The target is UPF0235 protein CVU57_23685, from unclassified Deltaproteobacteria.

Target sequence: MAGKDGDTYRIKITAPPVEGKANHALIDYLSGILEVPKGNVQIVSGESSRMKTLRIAGRSLKEIHERLDAAML

Starting nanobody, numbered sequentially along the chain: QVQLVESGGGLVQAGGSLRLSCAASGRDFDDYLMGWFRQAPGKEREFVAAIGTTGSSTYYADSVKGRFTISRDNAKNTVYLQMNSLKPEDTAVYYCAAQQLLRGPRFREENVDYWGQGTQVTVSS

All structures and effects on binding described here are computed, and none has been checked by experiment.

The first step changes the binder's Thr53 to Asp in CDR2, and the variant underperforms the starting design in silico by a wide margin. Thr53 hydrogen bonds to the target's helical His65 and Asp69, and it also packs against Asp69 and makes a backbone hydrogen bond to it. With Asp, the model finds no reliable binding pose. A likely reason is that a hydroxyl able to donate a hydrogen bond gives way to a carboxylate that repels Asp69. The starting design remains the incumbent, meaning the best so far.

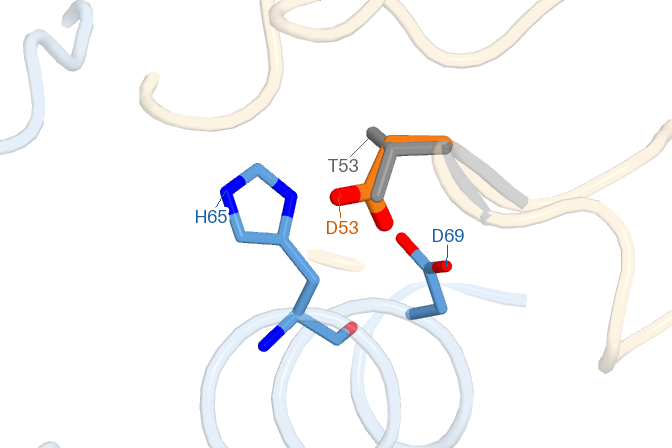
Thr53 to Asp, laid onto the earlier pose near target His65 and Asp69, with the old side chain gray, the new one orange and target residues blue. In every panel, a dashed line is a polar contact in that particular model; only those that persist from model to model count as bonds in the text.

Changing the binder's Pro105 to Lys in CDR3 is predicted to improve binding. The proline has no consistent contact with the target, and the lysine only grazes target Met72. Elsewhere, binder Leu33 gains packing on target Asp69, while binder Leu102 loses its packing on Met72. The lysine's own contact hardly explains the gain, but removing proline's backbone constraint may let the loop settle differently. Lys105 is carried forward.

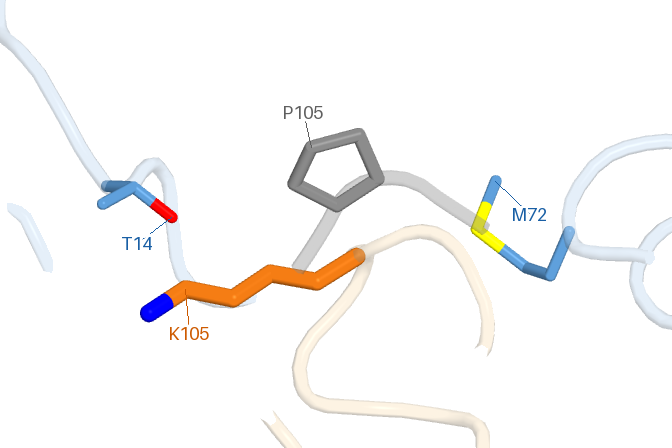
Pro105 to Lys, with the old binder laid onto the new pose, near target Thr14 and Met72.

The next step combines Gly52 to Arg and Thr58 to Leu in CDR2 with Leu101 to Ile in CDR3, and by the model this variant is far less likely to bind. In the incumbent, Gly52 lightly touches target Asp69 and Leu73, Thr58 brushes Leu73, and Leu101 packs on the helix at His65, Leu68 and Met72. The variant has no dependable pose. Arginine could crowd the interface, or isoleucine's branch near the backbone could spoil the fit on the helix, but the effects cannot be separated. All three are dropped.

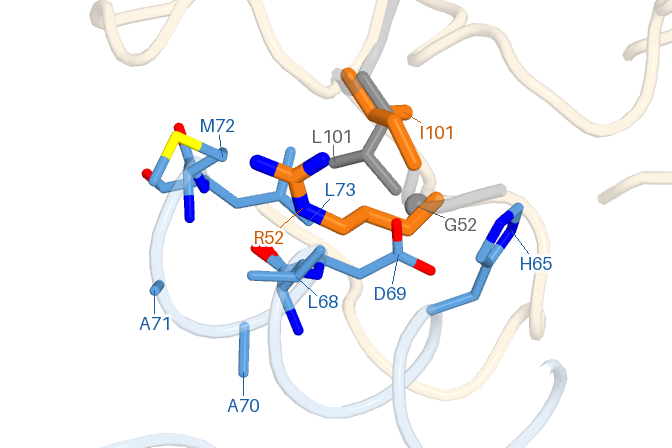
Gly52 to Arg and Leu101 to Ile, laid onto the earlier pose, near target His65, Leu68, Asp69, Met72 and Leu73.

Leu33 to Phe in CDR1, Tyr59 to Phe in CDR2 and Gly104 to Pro in CDR3 are together predicted to impair binding severely. Beforehand, binder Leu33 packs on target Asp69, while Tyr59 and Gly104 make only glancing contact with target Leu73 and Met72, respectively. Afterward, the model cannot place the binder with confidence. A bulkier ring at 33 or a stiffened backbone at 104 might be responsible, though neither is tested alone. The incumbent stays.

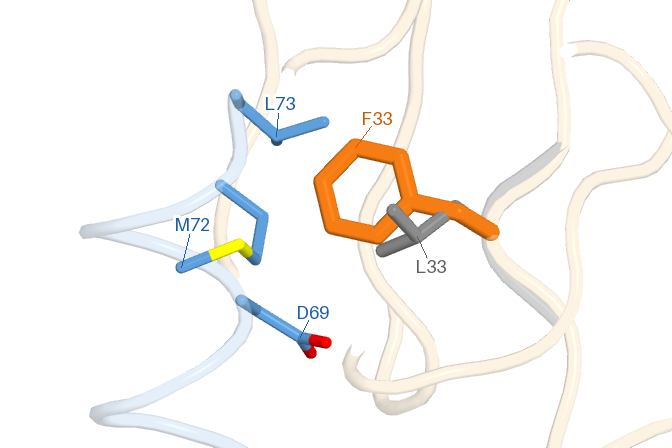
Leu33 to Phe, laid onto the earlier pose, near target Asp69, Met72 and Leu73.

With Leu102 to Val in CDR3, the nanobody is predicted to bind much more weakly. The leucine now only skims target Lys12 and Leu68, whereas the valine packs on Thr14 in the target's strand. The contacts alone do not account for so large a drop. Possibly the shorter side chain cannot reach across toward the helix, and the loop shifts to compensate. Leu102 is retained.

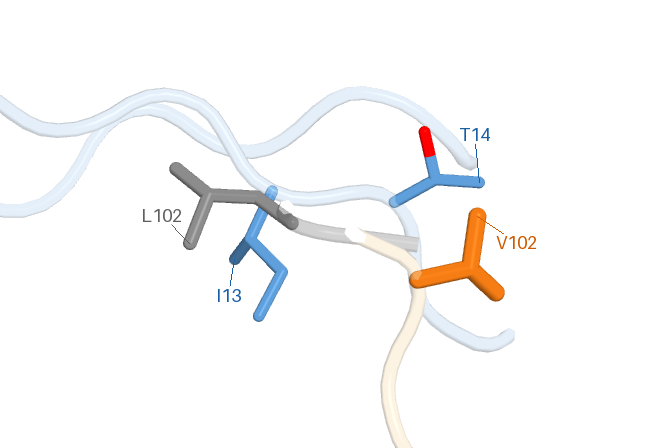
Leu102 to Val, with the old binder laid onto the new pose, near target Ile13 and Thr14.

Replacing Phe107 in CDR3, Phe107 to Leu, leaves the design far less likely to bind, by the model. Phe107 makes a backbone-to-backbone hydrogen bond with target Met72, and the variant loses any well-defined pose. Leucine has the same backbone groups, so the ring probably matters indirectly, perhaps by holding CDR3 in a shape that presents them to the target. The substitution is discarded.

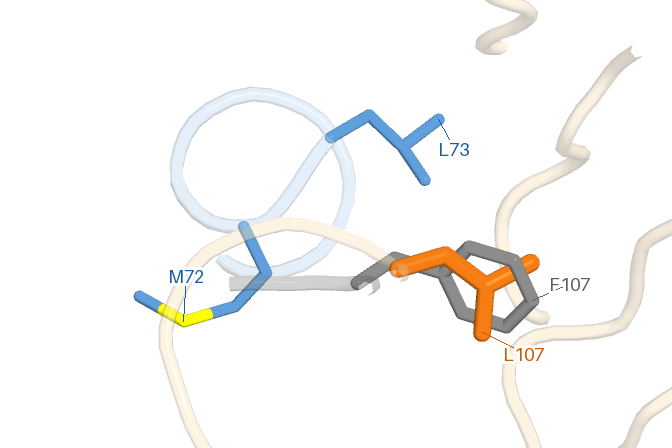
Phe107 to Leu, laid onto the earlier pose, near target Met72 and Leu73.

Gly104 to Leu, also in CDR3, outperforms the incumbent in silico. Glycine has only a faint contact with target Met72. Leucine packs against Ile13 on the target's strand and against Leu30 and Leu68 on its helices. These side chains form a hydrophobic patch, and covering it with an aliphatic group is a plausible source of the gain. This variant, carrying Lys105 and Leu104, becomes the incumbent.

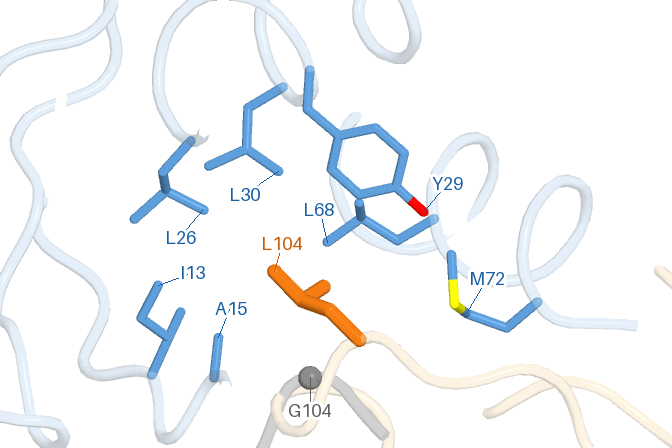
Gly104 to Leu among target Ile13, Leu26, Tyr29, Leu30, Leu68 and Met72.

Back in CDR2, Gly52 to Gln is predicted to impair binding heavily. Glutamine packs on target Asp69 and Leu73, which glycine merely brushes, and binder Leu101 also gains packing on Asp69. However, binder Leu33 comes off Asp69 and binder Thr54 comes off target Glu66. The added side chain seems to act as a wedge, making contacts of its own while disturbing how its neighbors sit on the helix. Gly52 stays.

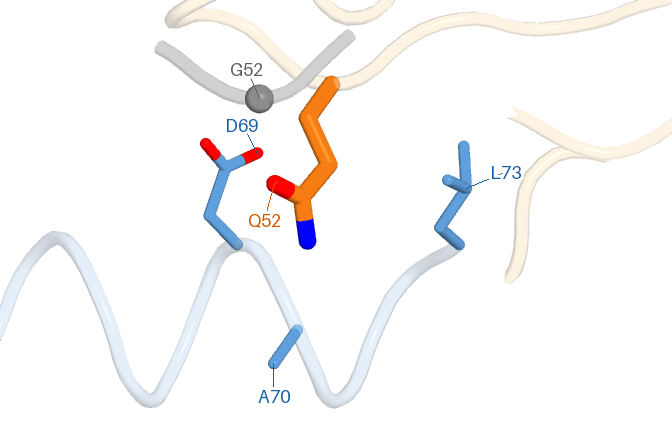
Gly52 to Gln beside target Asp69, Ala70 and Leu73.

Ser56 to Arg in CDR2 leaves predicted binding about the same. Serine makes marginal contact with target Glu66, while arginine packs against it and forms a salt bridge. The charges are complementary, but such a pair often yields little when both partners must give up water and flexibility to form it, which may be the case here. The incumbent is unchanged.

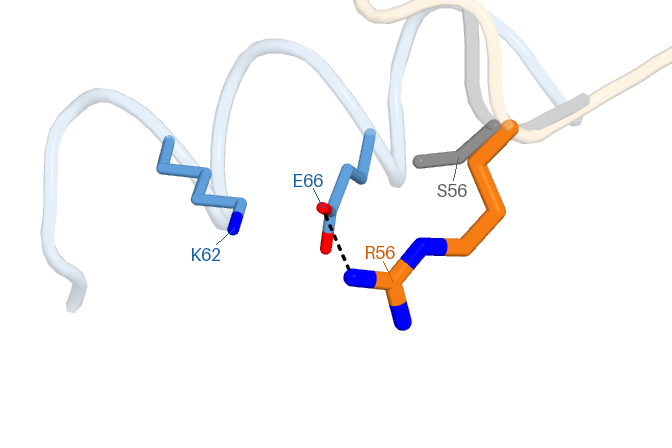
Ser56 to Arg near target Lys62 and Glu66.

A step combining Gly52 to Asp, Leu104 to Phe and Phe107 to Leu greatly underperforms in silico. It alters the binder's close approach to target Asp69 and Leu73, its packing on Ile13, Leu30 and Leu68, and the residue that hydrogen bonds to the Met72 backbone. No trustworthy pose results. Phe107 to Leu is already very damaging alone, and Asp52 would bring a negative charge close to Asp69, so this says little about Phe at 104. None is kept.

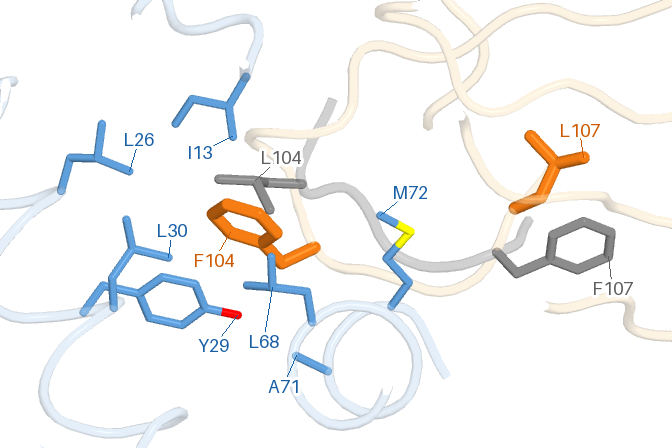
Leu104 to Phe and Phe107 to Leu near target Ile13, Leu26, Tyr29, Leu30, Leu68 and Met72.

After Ser57 to Tyr in CDR2, the design is about as likely to bind as before, by the model. Serine lies loosely against target Glu66, Asp69, Ala70 and Leu73, and tyrosine packs on Glu66 and Ala70. The ring fits, but a charged side chain and a small alanine probably offer little hydrophobic surface to bury. The incumbent keeps Ser57.

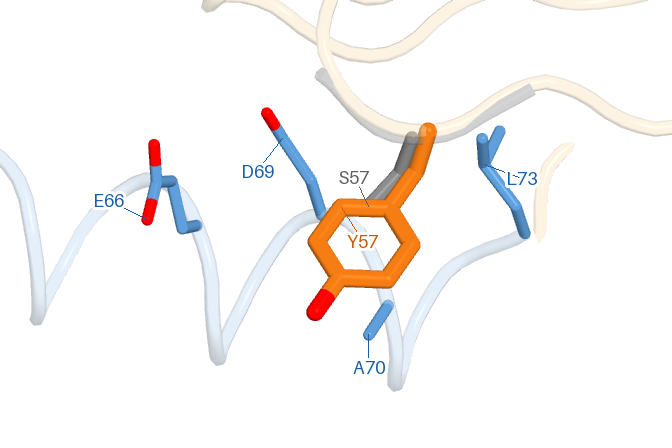
Ser57 to Tyr beside target Glu66, Asp69, Ala70 and Leu73.

Arg103 to Gly in CDR3 performs on a par with the incumbent in silico. Both residues just graze target Thr14. Since the whole side chain and its charge can go without a clear effect, the arginine appears to contribute little to this interface. The substitution is not adopted.

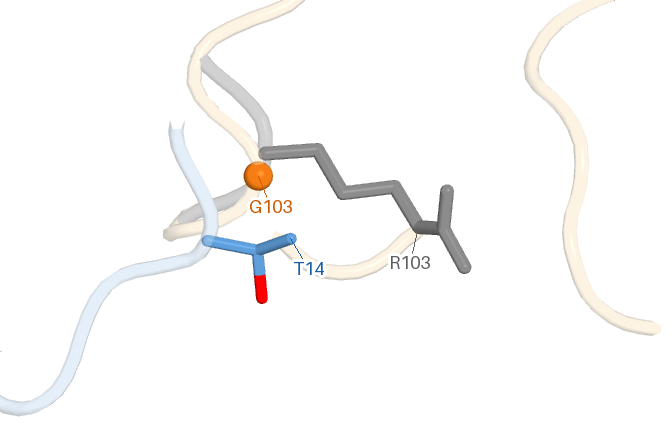
Arg103 to Gly near target Thr14.

Predicted binding is also essentially unchanged by Gln100 to Phe in CDR3. Although Gln100 hydrogen bonds to target Thr14 in the starting design, it has no persistent target contact in the incumbent, and phenylalanine makes none either. Extra hydrophobic surface presumably brings nothing where it has no partner. Gln100 remains.

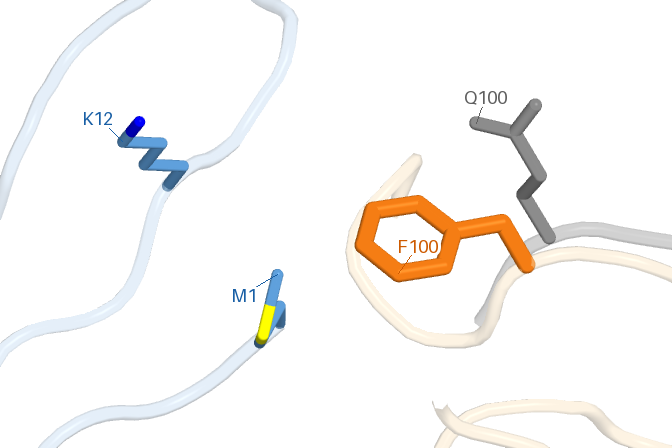
Gln100 to Phe, shown with target Met1 and Lys12.

With Leu33 to Arg, Tyr59 to Phe and Leu104 to Asp together, the nanobody is predicted to bind far more weakly. The original residues pack on target Asp69, brush Leu73 and cover the Ile13, Leu30 and Leu68 patch, respectively. The model settles on no convincing pose for the variant. Putting a carboxylate into that hydrophobic patch is a natural suspect, though the other substitutions could contribute. The incumbent stands.

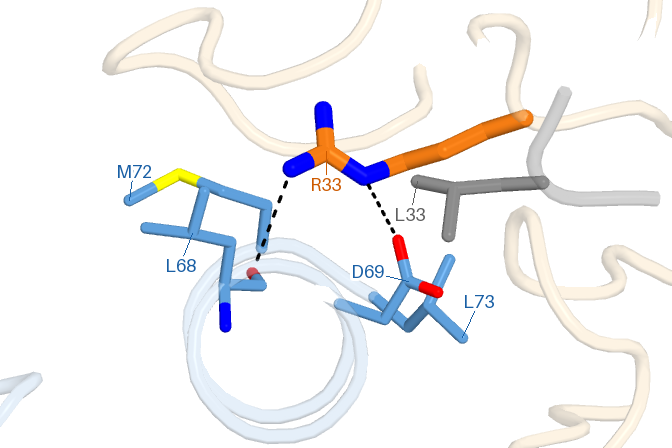
Leu33 to Arg near target Leu68, Asp69, Met72 and Leu73.

Ser57 to Phe makes no appreciable difference to predicted binding. Like tyrosine, phenylalanine replaces the serine's light contacts with packing on target Glu66 and Ala70, and here binder Thr54 also gains a hydrogen bond to Asp69. The position seems to accept a ring, with or without a hydroxyl, and to gain little from it. Serine stays in place.

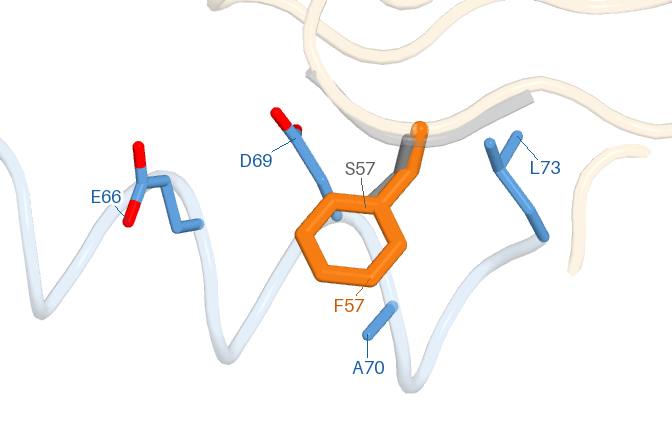
Ser57 to Phe beside target Glu66, Asp69, Ala70 and Leu73.

The substitution Gly52 to Val sharply underperforms in silico. Valine turns glycine's slight contacts with target Asp69 and Leu73 into packing, and binder Arg106 gains a hydrogen bond to the Leu73 backbone. Meanwhile, binder Leu33, Thr54 and Leu101 lose their packing on target Asp69, Glu66 and His65, respectively. Polar glutamine and nonpolar valine both disturb the neighboring contacts, which suggests that the problem is lack of room. Gly52 is kept.

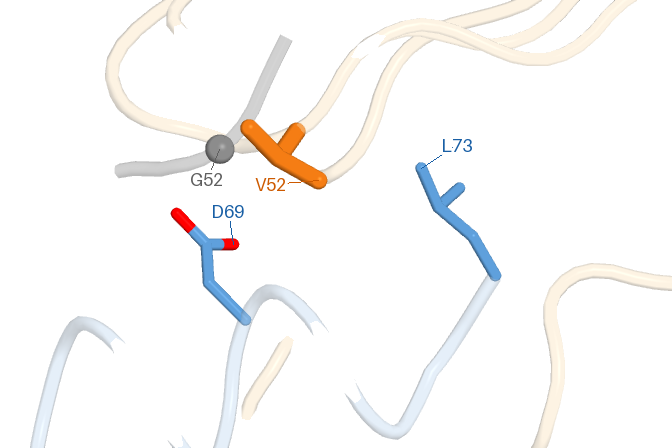
Gly52 to Val beside target Asp69 and Leu73.

Making Ser57 to Tyr, Leu102 to Phe and Lys105 to Arg together is predicted to improve binding. In the incumbent, Leu102 packs on target Ile13 and makes a backbone-to-backbone hydrogen bond with Thr14. Phenylalanine keeps both and adds packing on Ile11, His65 and Leu68, spanning strand and helix. Tyr57 again packs on Glu66 and Ala70, Arg105 grazes Pro16 as well as the Met72 that lysine touches, and binder Leu101 loses its packing on Met72. Since Tyr57 alone is neutral, the broader reach of Phe102 is an attractive explanation, but no variant isolates it. All three are carried forward.

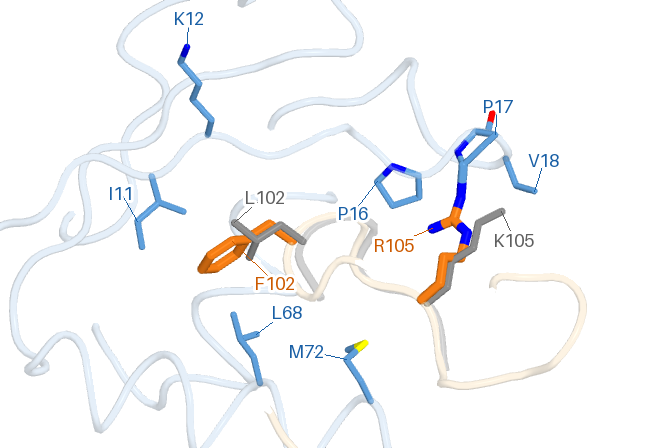
Leu102 to Phe and Lys105 to Arg near target Ile11, Lys12, Pro16, Leu68 and Met72.

This is the best design overall. It carries Tyr57, Phe102, Leu104 and Arg105, has a confidently modeled interface, and far outperforms the starting nanobody in silico.

Final sequence: QVQLVESGGGLVQAGGSLRLSCAASGRDFDDYLMGWFRQAPGKEREFVAAIGTTGSYTYYADSVKGRFTISRDNAKNTVYLQMNSLKPEDTAVYYCAAQQLFRLRRFREENVDYWGQGTQVTVSS

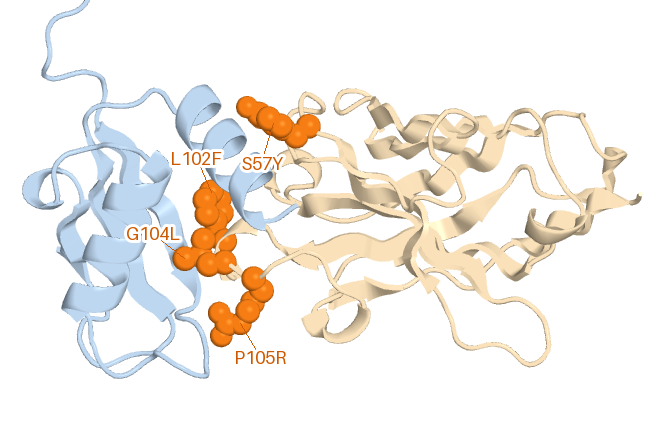
The final complex, with the target pale blue, the binder pale orange and the side chains that differ from the start as orange spheres.

For this target, the predictions favor a CDR3 that puts hydrophobic side chains onto the surface formed by target Ile11, Ile13, Leu30, His65 and Leu68. Leucine at binder position 104 has the most direct support. Position 102 appears to want a large hydrophobic residue, with its backbone bonded to target Thr14, while Leu101 rests on the helix. Phe107 is best kept, with its backbone bond to target Met72, and Lys or Arg at 105 features in the improved designs in place of proline.

Along the target's helix, the predictions favor a close approach to Asp69, with Leu33 packing on it, the Thr53 hydroxyl available for hydrogen bonds near His65 and Asp69, the Thr54 backbone bonded to Asp69, and glycine at 52 leaving room. Binder positions 56, 57, 100 and 103 tolerate the substitutions tried, but a salt bridge or extra packing at target Glu66 brings no clear predicted gain by itself. The changes to avoid, by the model, are added bulk at 52, a negative charge at 53, shrinking 102 to valine and losing the ring at 107. A charge in the hydrophobic patch at 104 also looks risky, although that evidence comes only from a combined substitution.